Side-chain replacements in a minibinder against RecX

The target is the regulatory protein RecX from Fusibacter.

Target sequence: MDMNKEEEKWLNYALYLLSFRMRTEHELIEKFNSKQVEETVQQLVLSFLKSQKLVDDQFYAESYIESHASKYGAYRMKQTLARKGVSKAHIESAFEALEASIDPYEDAKVILKKKMDGMSIDFEKLKEDYVYKRKIQQKLSQFLAYRGFSLDVIKSVLSELLAQEFFNEE

Starting binder sequence: EDEEEEGEEDSGSVAKQAIRLLENQIKRHIKRKGTDLSPEVEAAIERIHDRLVKRGGKLSAKEIAELLAEALNLLNQ

Predicted starting complex, target first:
């Protein structure tokens, strides 16, 4: 029927690890491998944990995105989730499930406004010097790209904020 | 972010780990959303918690994990 003593030992170990924080299946496999747990034992324990949703990579991805979307764009979050071993399918499903809850345009706008506040931007020169405007656009684009925002979001936010900063000029 | 991976041999029974996990998740839920659970859901979770505390030593690791999963499912509705 159920688990033998060794399988119970490693279920106990997994529950111990999970008591600290949510973990992906890959993260648990890495911990089991570091303890040299036999592969069939690992698979039985992991299969059970997944059947009970005590390990759930889709839910992990959704939770990760919810807590990080205000700081990072989708590209960077997808890279981090992939490194944690979450499948491409689960990552895509998680973003789809949160589509209505997350606004990368507004998140990028908030972040970019803070970045611009810390720069010495000559707003008169922005209006009149195309080369200067392009240089500022490049710097801000690179800043958002590093945080993983999509090109479409970057272009939209820059277009709005560089047109709009004339209203926020002091 | 993987502090305290060690000391697992000090961790005690499966029931103890399940109780710790459930209590931490309840605390995290309250911090995130306040106390938004219905009285029926709170009572159901409390019954599971009480069963783990009082009878966990009589349950298999599988049964303990199933009770834990039931409580977490109620909590995360």
């Amino acid at each position: 029927m159920d688990m033998n003593k060794e399988e119970e030992k490693w279920l106990n170990y997994a529950l111990y690890l999970l008591s600290f924080r949510m973990r992906t299946e890959h993260e648990l496999i890495e911990k089991f491998n570091s303890k040299q747990v036999e592969e069939t034992v690992q698979q039985l324990v992991l299969s059970f944990l997944k059947s009970q949703k005590l390990v759930d990579d889709q839910f992990y991805a959704e939770s990760y995105i919810e807590s990080h979307a205000s700081k990072y764009g989708a590209y960077r979050m997808k890279q981090t989730l992939a490194r944690k071993g979450v499948s491409k399918a689960h990552i895509e499903s998680a973003f789809e499930a949160l589509e209505a809850s997350i606004d990368p345009y507004e998140d990028a706008k908030v972040i970019l406004k803070k970045k611009m506040d810390g720069m010495s931007i000559d707003f008169e020169k922005l209006k009149e010097d195309y080369v200067y405007k392009r240089k500022i656009q490049q710097k801000l684009s690179q800043f958002l790209a590093y945080r993983g925002f999509s090109l479409d979001v970057i272009k939209s936010v820059l277009s709005e904020l560089l047109a709009q900063e004339f209203f926020n000029e002091e | 972010e993987d502090e305290e991976e060690e000391g697992e041999e000090d961790s005690g029974s499966v029931a103890k780990q399940a109780i710790r996990l459930l209590e931490n998740q309840i605390k995290r839920h309250i911090k995130r959303k306040g106390t938004d659970l219905s009285p029926e859901v709170e009572a159901a979770i409390e019954r599971i918690h009480d069963r783990l505390v009082k009878r966990g030593g009589k349950l298999s690791a599988k049964e303990i994990a199933e009770l834990l999963a039931e409580a977490l499912n109620l909590l995360n509705q």

All structures and binding effects described here are computational predictions, with no experimental measurements behind them.

Mutant 1. Glu66→Asn replaces a residue in the binder's third helix that packs on the target's Phe48. The replacement is a predicted setback for binding. Asn66 only grazes target Phe48 and Gln52, and binder Ala69 leaves target Leu54, although these small losses may not explain the result.

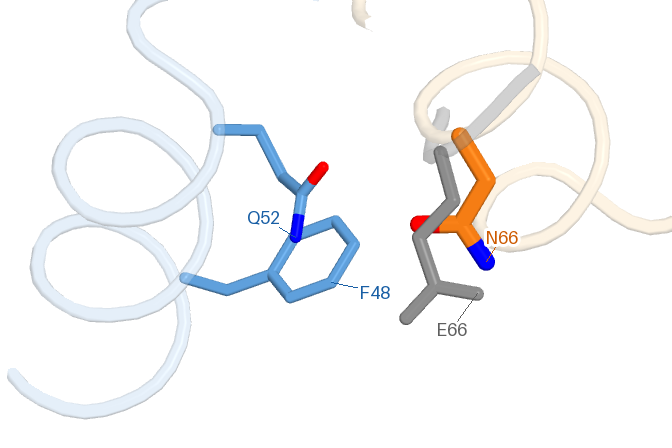
Glu66→Asn near target Phe48 and Gln52, with the old side chain gray, the new one orange and target residues blue. Here and below, any dashes link polar atoms that lie close in one sampled model; the text counts only contacts that most of the models share.

Mutant 2. Ala65→Gly removes a third-helix methyl group that also rests on target Phe48. Engagement with the target will likely be preserved. Gly65 has only glancing contacts, and binder Ala69 again leaves target Leu54, so neither lost contact seems essential. The parent sequence, meaning the best design so far, stays the same.

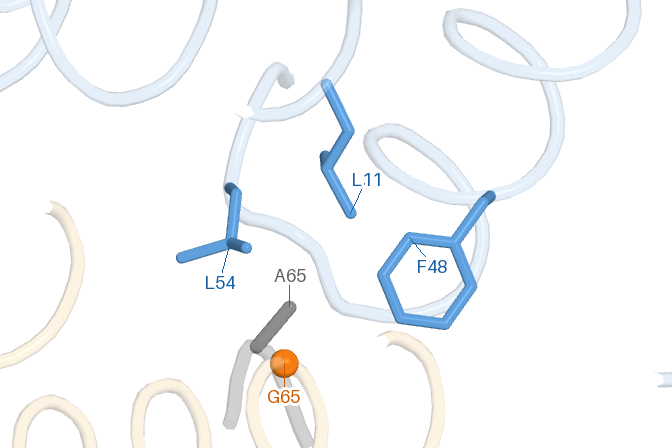
Ala65→Gly with target Leu11, Phe48 and Leu54.

Mutant 3. Glu5→Arg + Glu66→Gly alters a residue in the binder's N-terminal loop, salt-bridged to target Lys31, and the glutamate on target Phe48. The computed binding call is unchanged. Arg5 finds no steady partner and Gly66 merely brushes target Gln52, while binder Arg28 gains a hydrogen bond to the backbone of target Phe20. Gains and losses may offset each other.

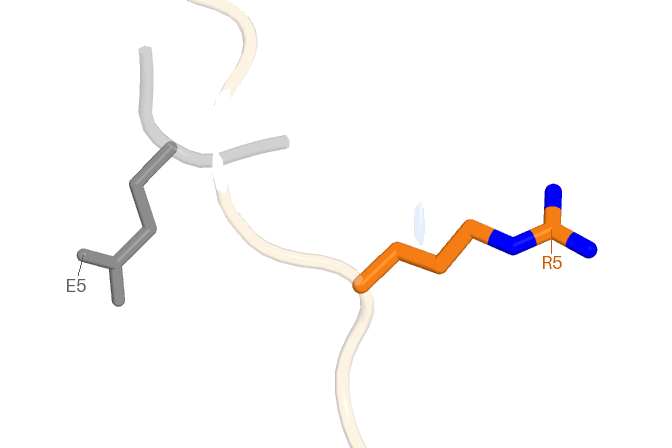
Glu5→Arg, with the old binder laid onto the new pose and no target residue close enough to draw.

Mutant 4. Glu66→Val puts a branched hydrophobic residue in place of the glutamate on target Phe48. Predicted affinity is unchanged. Val66 hardly reaches target Phe48 or Gln52, suggesting that close packing here is dispensable. The contacts leave unclear why valine fares better than asparagine.

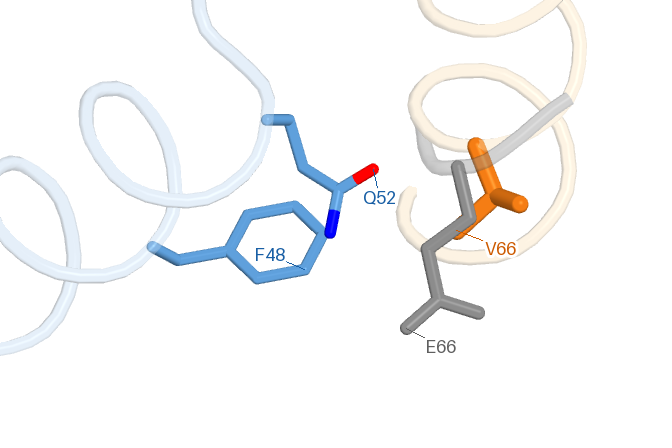
Glu66→Val with target Phe48 and Gln52.

Mutant 5. Ala61→Pro changes a residue at the start of the third helix that packs on target Glu8. The mutant is expected to associate about as readily as the parent sequence. Pro61 keeps that contact, and the binder's N-terminal loop gains bonds to target Tyr16 and Lys35. Proline is often tolerated in a helix's first turn, which may apply here.

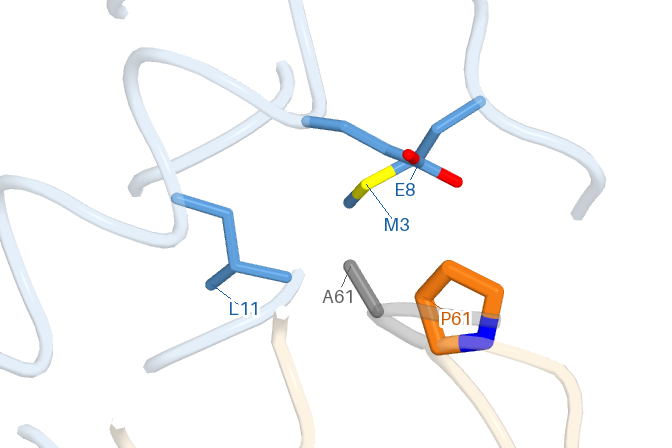
Ala61→Pro with target Met3, Glu8 and Leu11.

Mutant 6. Ser60→Asn changes the loop residue just before that helix, in slight contact with target Glu8. The modelled effect on binding is neutral. The pose shifts, Asn60 skims target Asp2, and the binder's N-terminal loop picks up target Lys31 and Tyr13, apparently without net benefit.

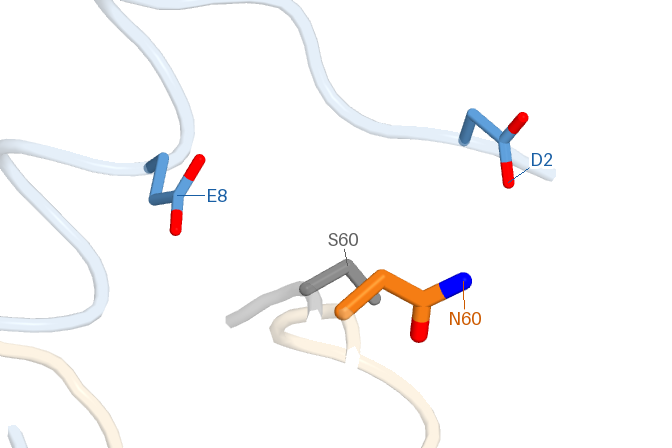
Ser60→Asn with target Asp2 and Glu8.

Mutant 7. Leu21→Glu + Lys62→Pro replaces a first-helix leucine packed on target Leu18 and Ser19, and a third-helix lysine packed on target Phe48. Engagement will likely be impaired. Glu21 keeps only Ser19, while Pro62 touches target Met3, Glu8 and Phe48. Trading hydrophobic packing for a charge at position 21 is a plausible cause, but the proline could also contribute.

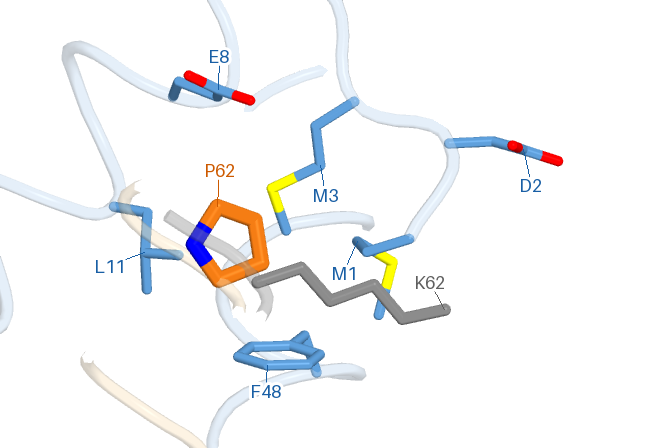
Lys62→Pro with target Met3, Glu8, Leu11 and Phe48 among its neighbors.

Mutant 8. Ala69→Gly trims a third-helix residue that packs on target Gln52 and Leu54. The computed binding call is improved, and this becomes the parent sequence. Gly69 scarcely meets Gln52, but binder Ala61 now packs on target Leu11 and binder Lys62 on target Met3. Losing the methyl group may let the helix settle closer at its other end.

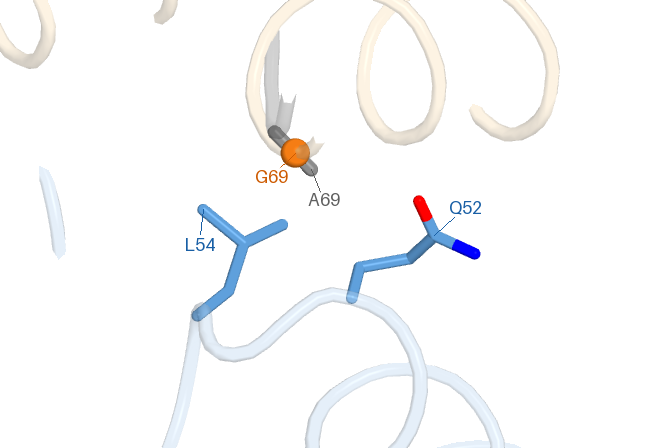
Ala69→Gly with target Gln52 and Leu54.

Mutant 9. Arg32→Leu + Lys62→Val removes two positive charges. Arg32, in the first helix, forms a salt bridge with target Glu66; Lys62 packs on target Met3 and Phe48 and hydrogen-bonds to Met1 and Glu8. Predicted affinity improves, and both replacements are carried forward. Leu32 packs on target Phe59, Glu62 and Glu66, and Val62 on Met1, Met3 and Phe48. Binder His29 and Lys31 also gain packing, though Ala65 leaves target Leu15. Both sites may prefer nonpolar side chains, but neither replacement can be credited alone.

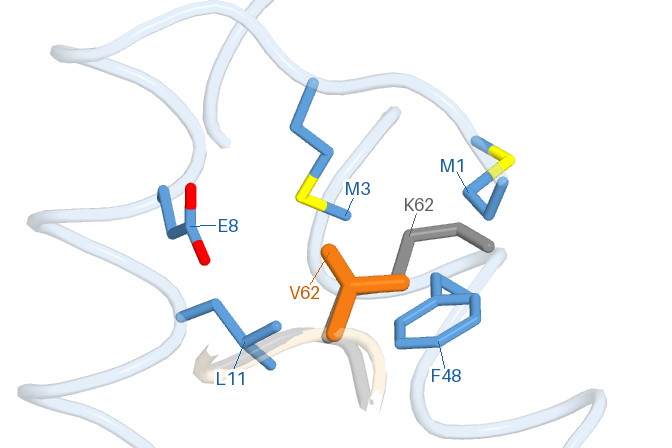
Lys62→Val with target Met1, Met3, Glu8, Leu11 and Phe48.

Mutant 10. Gln17→Leu + Glu66→Ala changes a first-helix glutamine on target Tyr16 and the binder glutamate on target Phe48. The mutant is expected to associate far less readily than the parent sequence. Leu17 packs on target Tyr16 and Ser19, and Ala66 makes only faint contacts. The pose shifts, separating binder Leu21 from target Leu54 and binder His29 from target Phe59. Since position 66 tolerated valine earlier, Leu17 is suspect, though it is not tested alone.

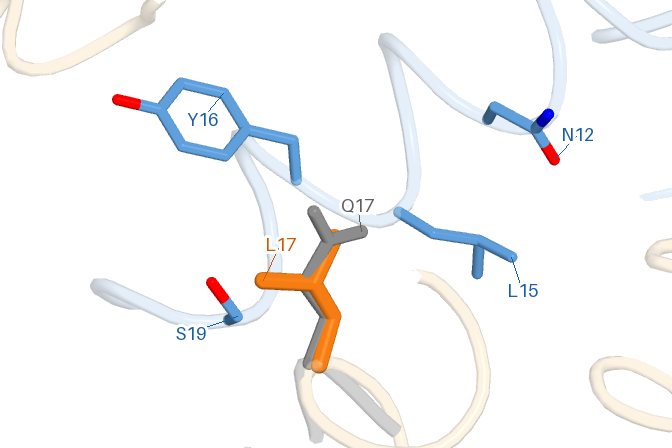
Gln17→Leu with target Asn12, Leu15, Tyr16 and Ser19.

Mutant 11. Asp2→Glu + Glu9→Trp alters two N-terminal loop residues, the first lightly touching target Arg21 and the second Tyr13 and Tyr16. The pair is a predicted setback for binding. Glu2 has no lasting partner, while Trp9 spreads over target Lys9, Trp10, Asn12, Tyr13 and Tyr16. However, binder Glu8 loses its backbone hydrogen bond to target Tyr16, and binder Val62 leaves target Phe48. The new packing may come at the expense of the existing fit.

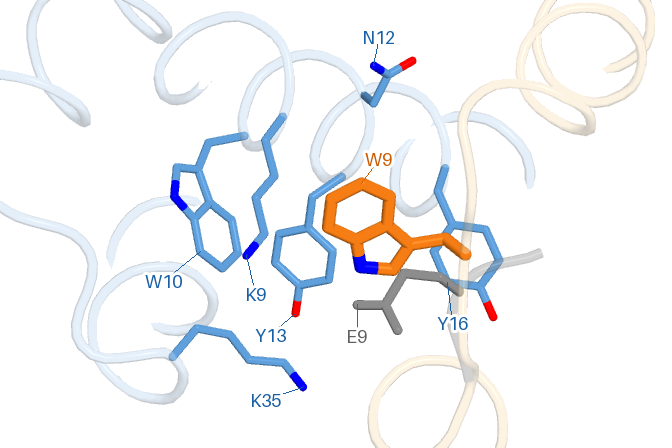
Glu9→Trp with target Lys9, Trp10, Asn12, Tyr13, Tyr16 and Lys35.

Mutant 12. Gln17→Arg + Leu32→Arg replaces the glutamine on target Tyr16 and the leucine on target Phe59, Glu62 and Glu66. Engagement will likely be impaired. Arg17 keeps Tyr16 and hydrogen-bonds to target Asn12, and Arg32 restores the salt bridge to target Glu66. Yet the pose shifts, again breaking the packing of binder Leu21 on Leu54 and His29 on Phe59. The polar gains seem not to repay those losses.

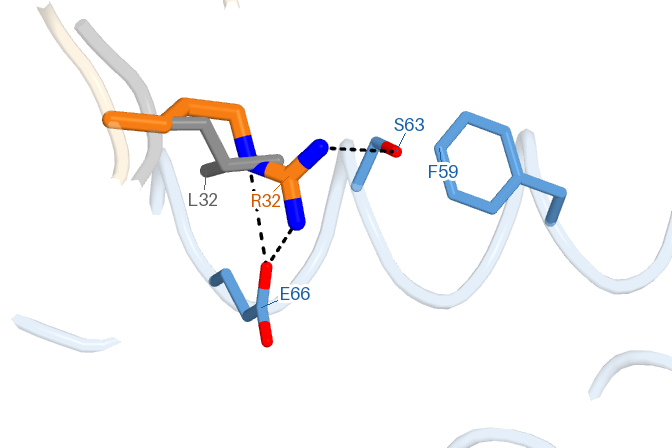
Leu32→Arg with target Phe59, Ser63 and Glu66, the old binder laid onto the new pose.

Mutant 13. Arg28→Tyr changes a first-helix residue that packs on target Met22 and Phe59. The computed binding call is improved, giving a new parent sequence. Tyr28 keeps both contacts and adds a hydrogen bond to the Met22 backbone. Farther away, binder Ser60 and Val62 gain hydrogen bonds to target Glu8, and binder Ala61 packs on target Asn12. Tyrosine probably suits the site by offering the nonpolar side chains a ring and the backbone a polar partner.

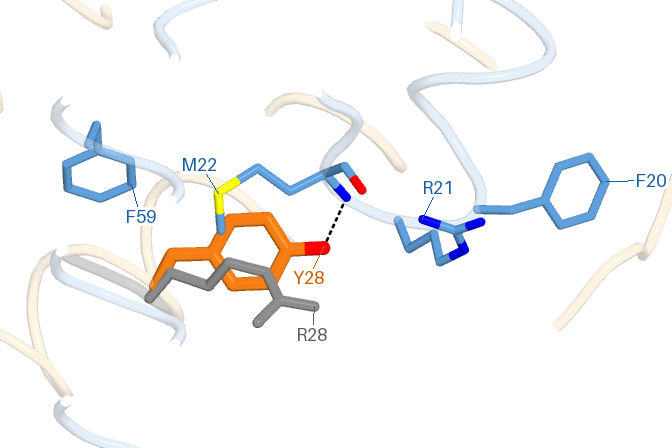
Arg28→Tyr with target Phe20, Arg21, Met22 and Phe59.

Mutant 14. Glu3→Leu changes an N-terminal loop residue that just brushes target Phe20 and Arg21. Predicted affinity is unchanged, and the replacement is not kept. Leu3 makes no stable contact, probably because the loop is mobile. Binder Ala61 loses its contacts with target Glu8 at no evident cost.

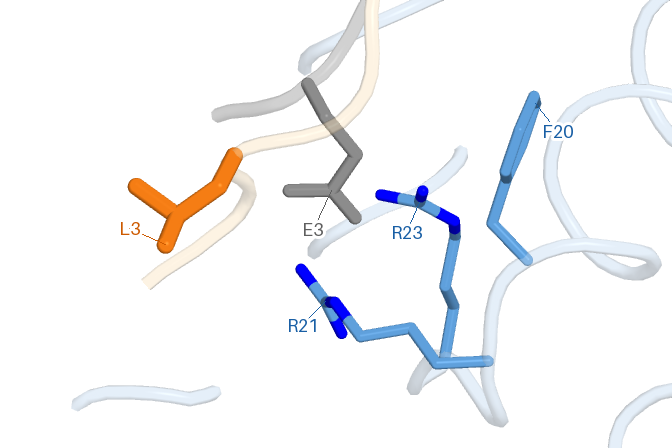
Glu3→Leu with target Phe20, Arg21 and Arg23.

Mutant 15. Glu1→Tyr replaces the binder's first residue, now only loosely touching target Arg21. The mutant is expected to associate about as readily as the parent sequence, which stays in place. Tyr1 finds no consistent partner, suggesting that this end of the chain contributes little.

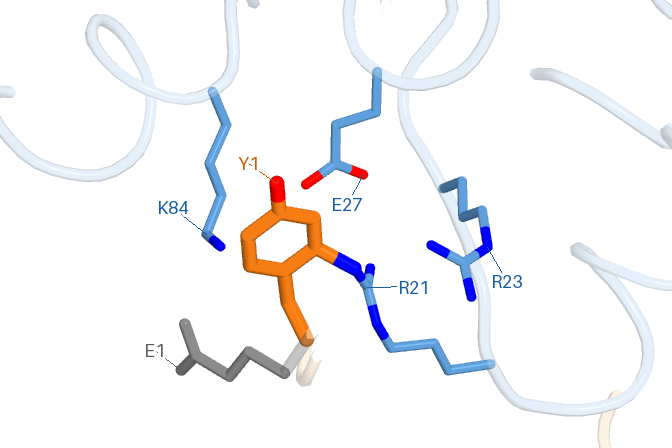
Glu1→Tyr with target Arg21, Arg23, Glu27 and Lys84.

Mutant 16. Ala61→Asn + Ala65→Leu enlarges two third-helix residues. Ala61 packs on target Glu8, Leu11 and Asn12, with a backbone hydrogen bond to Glu8, while Ala65 packs on target Phe48. The pair is a large predicted setback for binding. Both new side chains make only marginal contact, and binder Leu21, His29 and Ser60 lose their hold on target Leu54, Phe59 and Glu8, respectively. Extra bulk at either position may push the helix away.

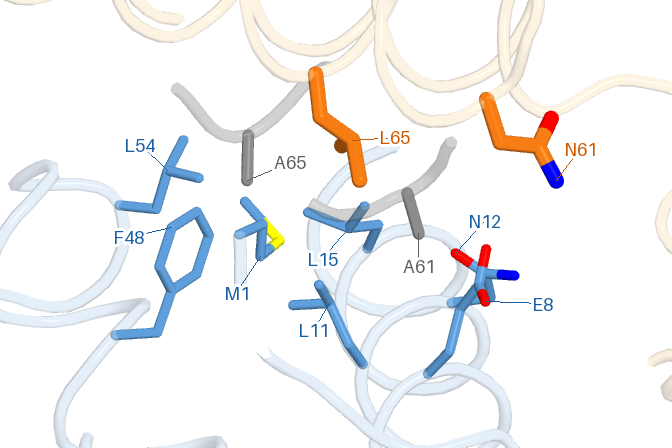
Ala61→Asn + Ala65→Leu with target Glu8, Leu11, Asn12, Leu15 and Phe48 among the surrounding residues.

Mutant 17. Leu68→Lys replaces a third-helix leucine packed on target Leu54. Engagement will likely be severely impaired. The complex can no longer be modelled with confidence, so no new contacts can be assigned. A charge probably fits poorly at this hydrophobic contact, and may also disturb the binder's own packing.

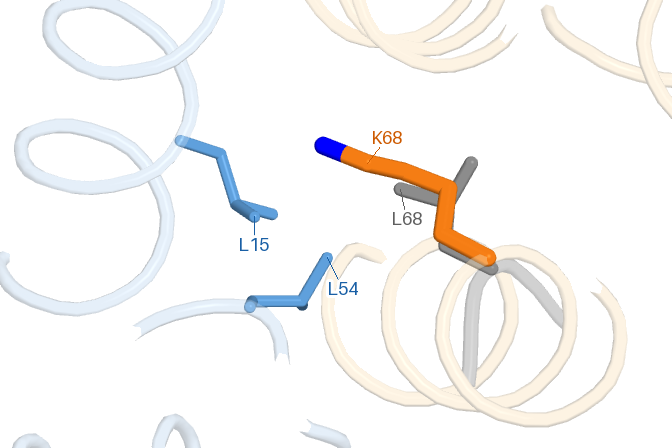
Leu68→Lys with target Leu15 and Leu54.

The best design overall is mutant 13, which carries Arg28→Tyr + Arg32→Leu + Lys62→Val + Ala69→Gly. It is predicted to bind far better than the starting binder, with a confidently modelled interface.

Final binder sequence: EDEEEEGEEDSGSVAKQAIRLLENQIKYHIKLKGTDLSPEVEAAIERIHDRLVKRGGKLSAVEIAELLGEALNLLNQ

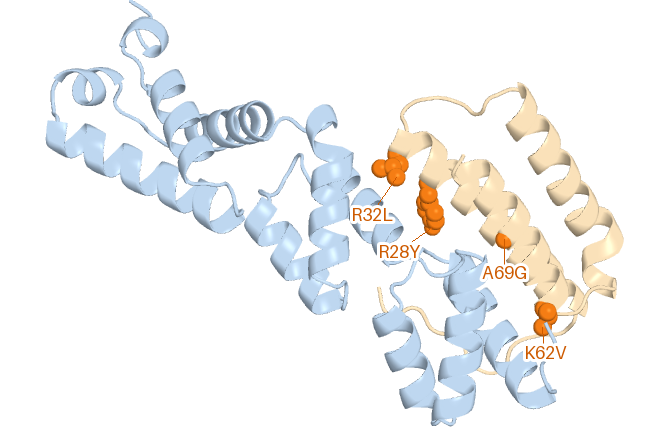
The final complex, with the target pale blue, the binder pale orange and side chains that differ from the start as orange spheres.

The predictions favor a binder that covers RecX's nonpolar patches with two helices. In the first helix, they favor tyrosine at 28 against target Met22 and Phe59, leucine at 32 beside it, and leucine at 21 against target Leu18 and Leu54. Binder Gln17 on target Tyr16, Arg20 on Phe20 and Asn24 bonded to the Ser19 backbone support this face.

In the third helix, they favor leucine at 68 on target Leu54 and valine at 62 among target Met1, Met3, Leu11 and Phe48. Compact residues suit 61 and 65, and glycine suits 69. The preferences at 21, 32 and 62, and the limits on size at 61 and 65, rest on paired replacements and are less certain.

The predictions argue against charges at the hydrophobic contacts, especially position 68, and against bulk where the third helix lies close to the target. Both mutants that replace Gln17 fare worse, and no replacement tried at binder position 66 or in the N-terminal loop brings a predicted gain.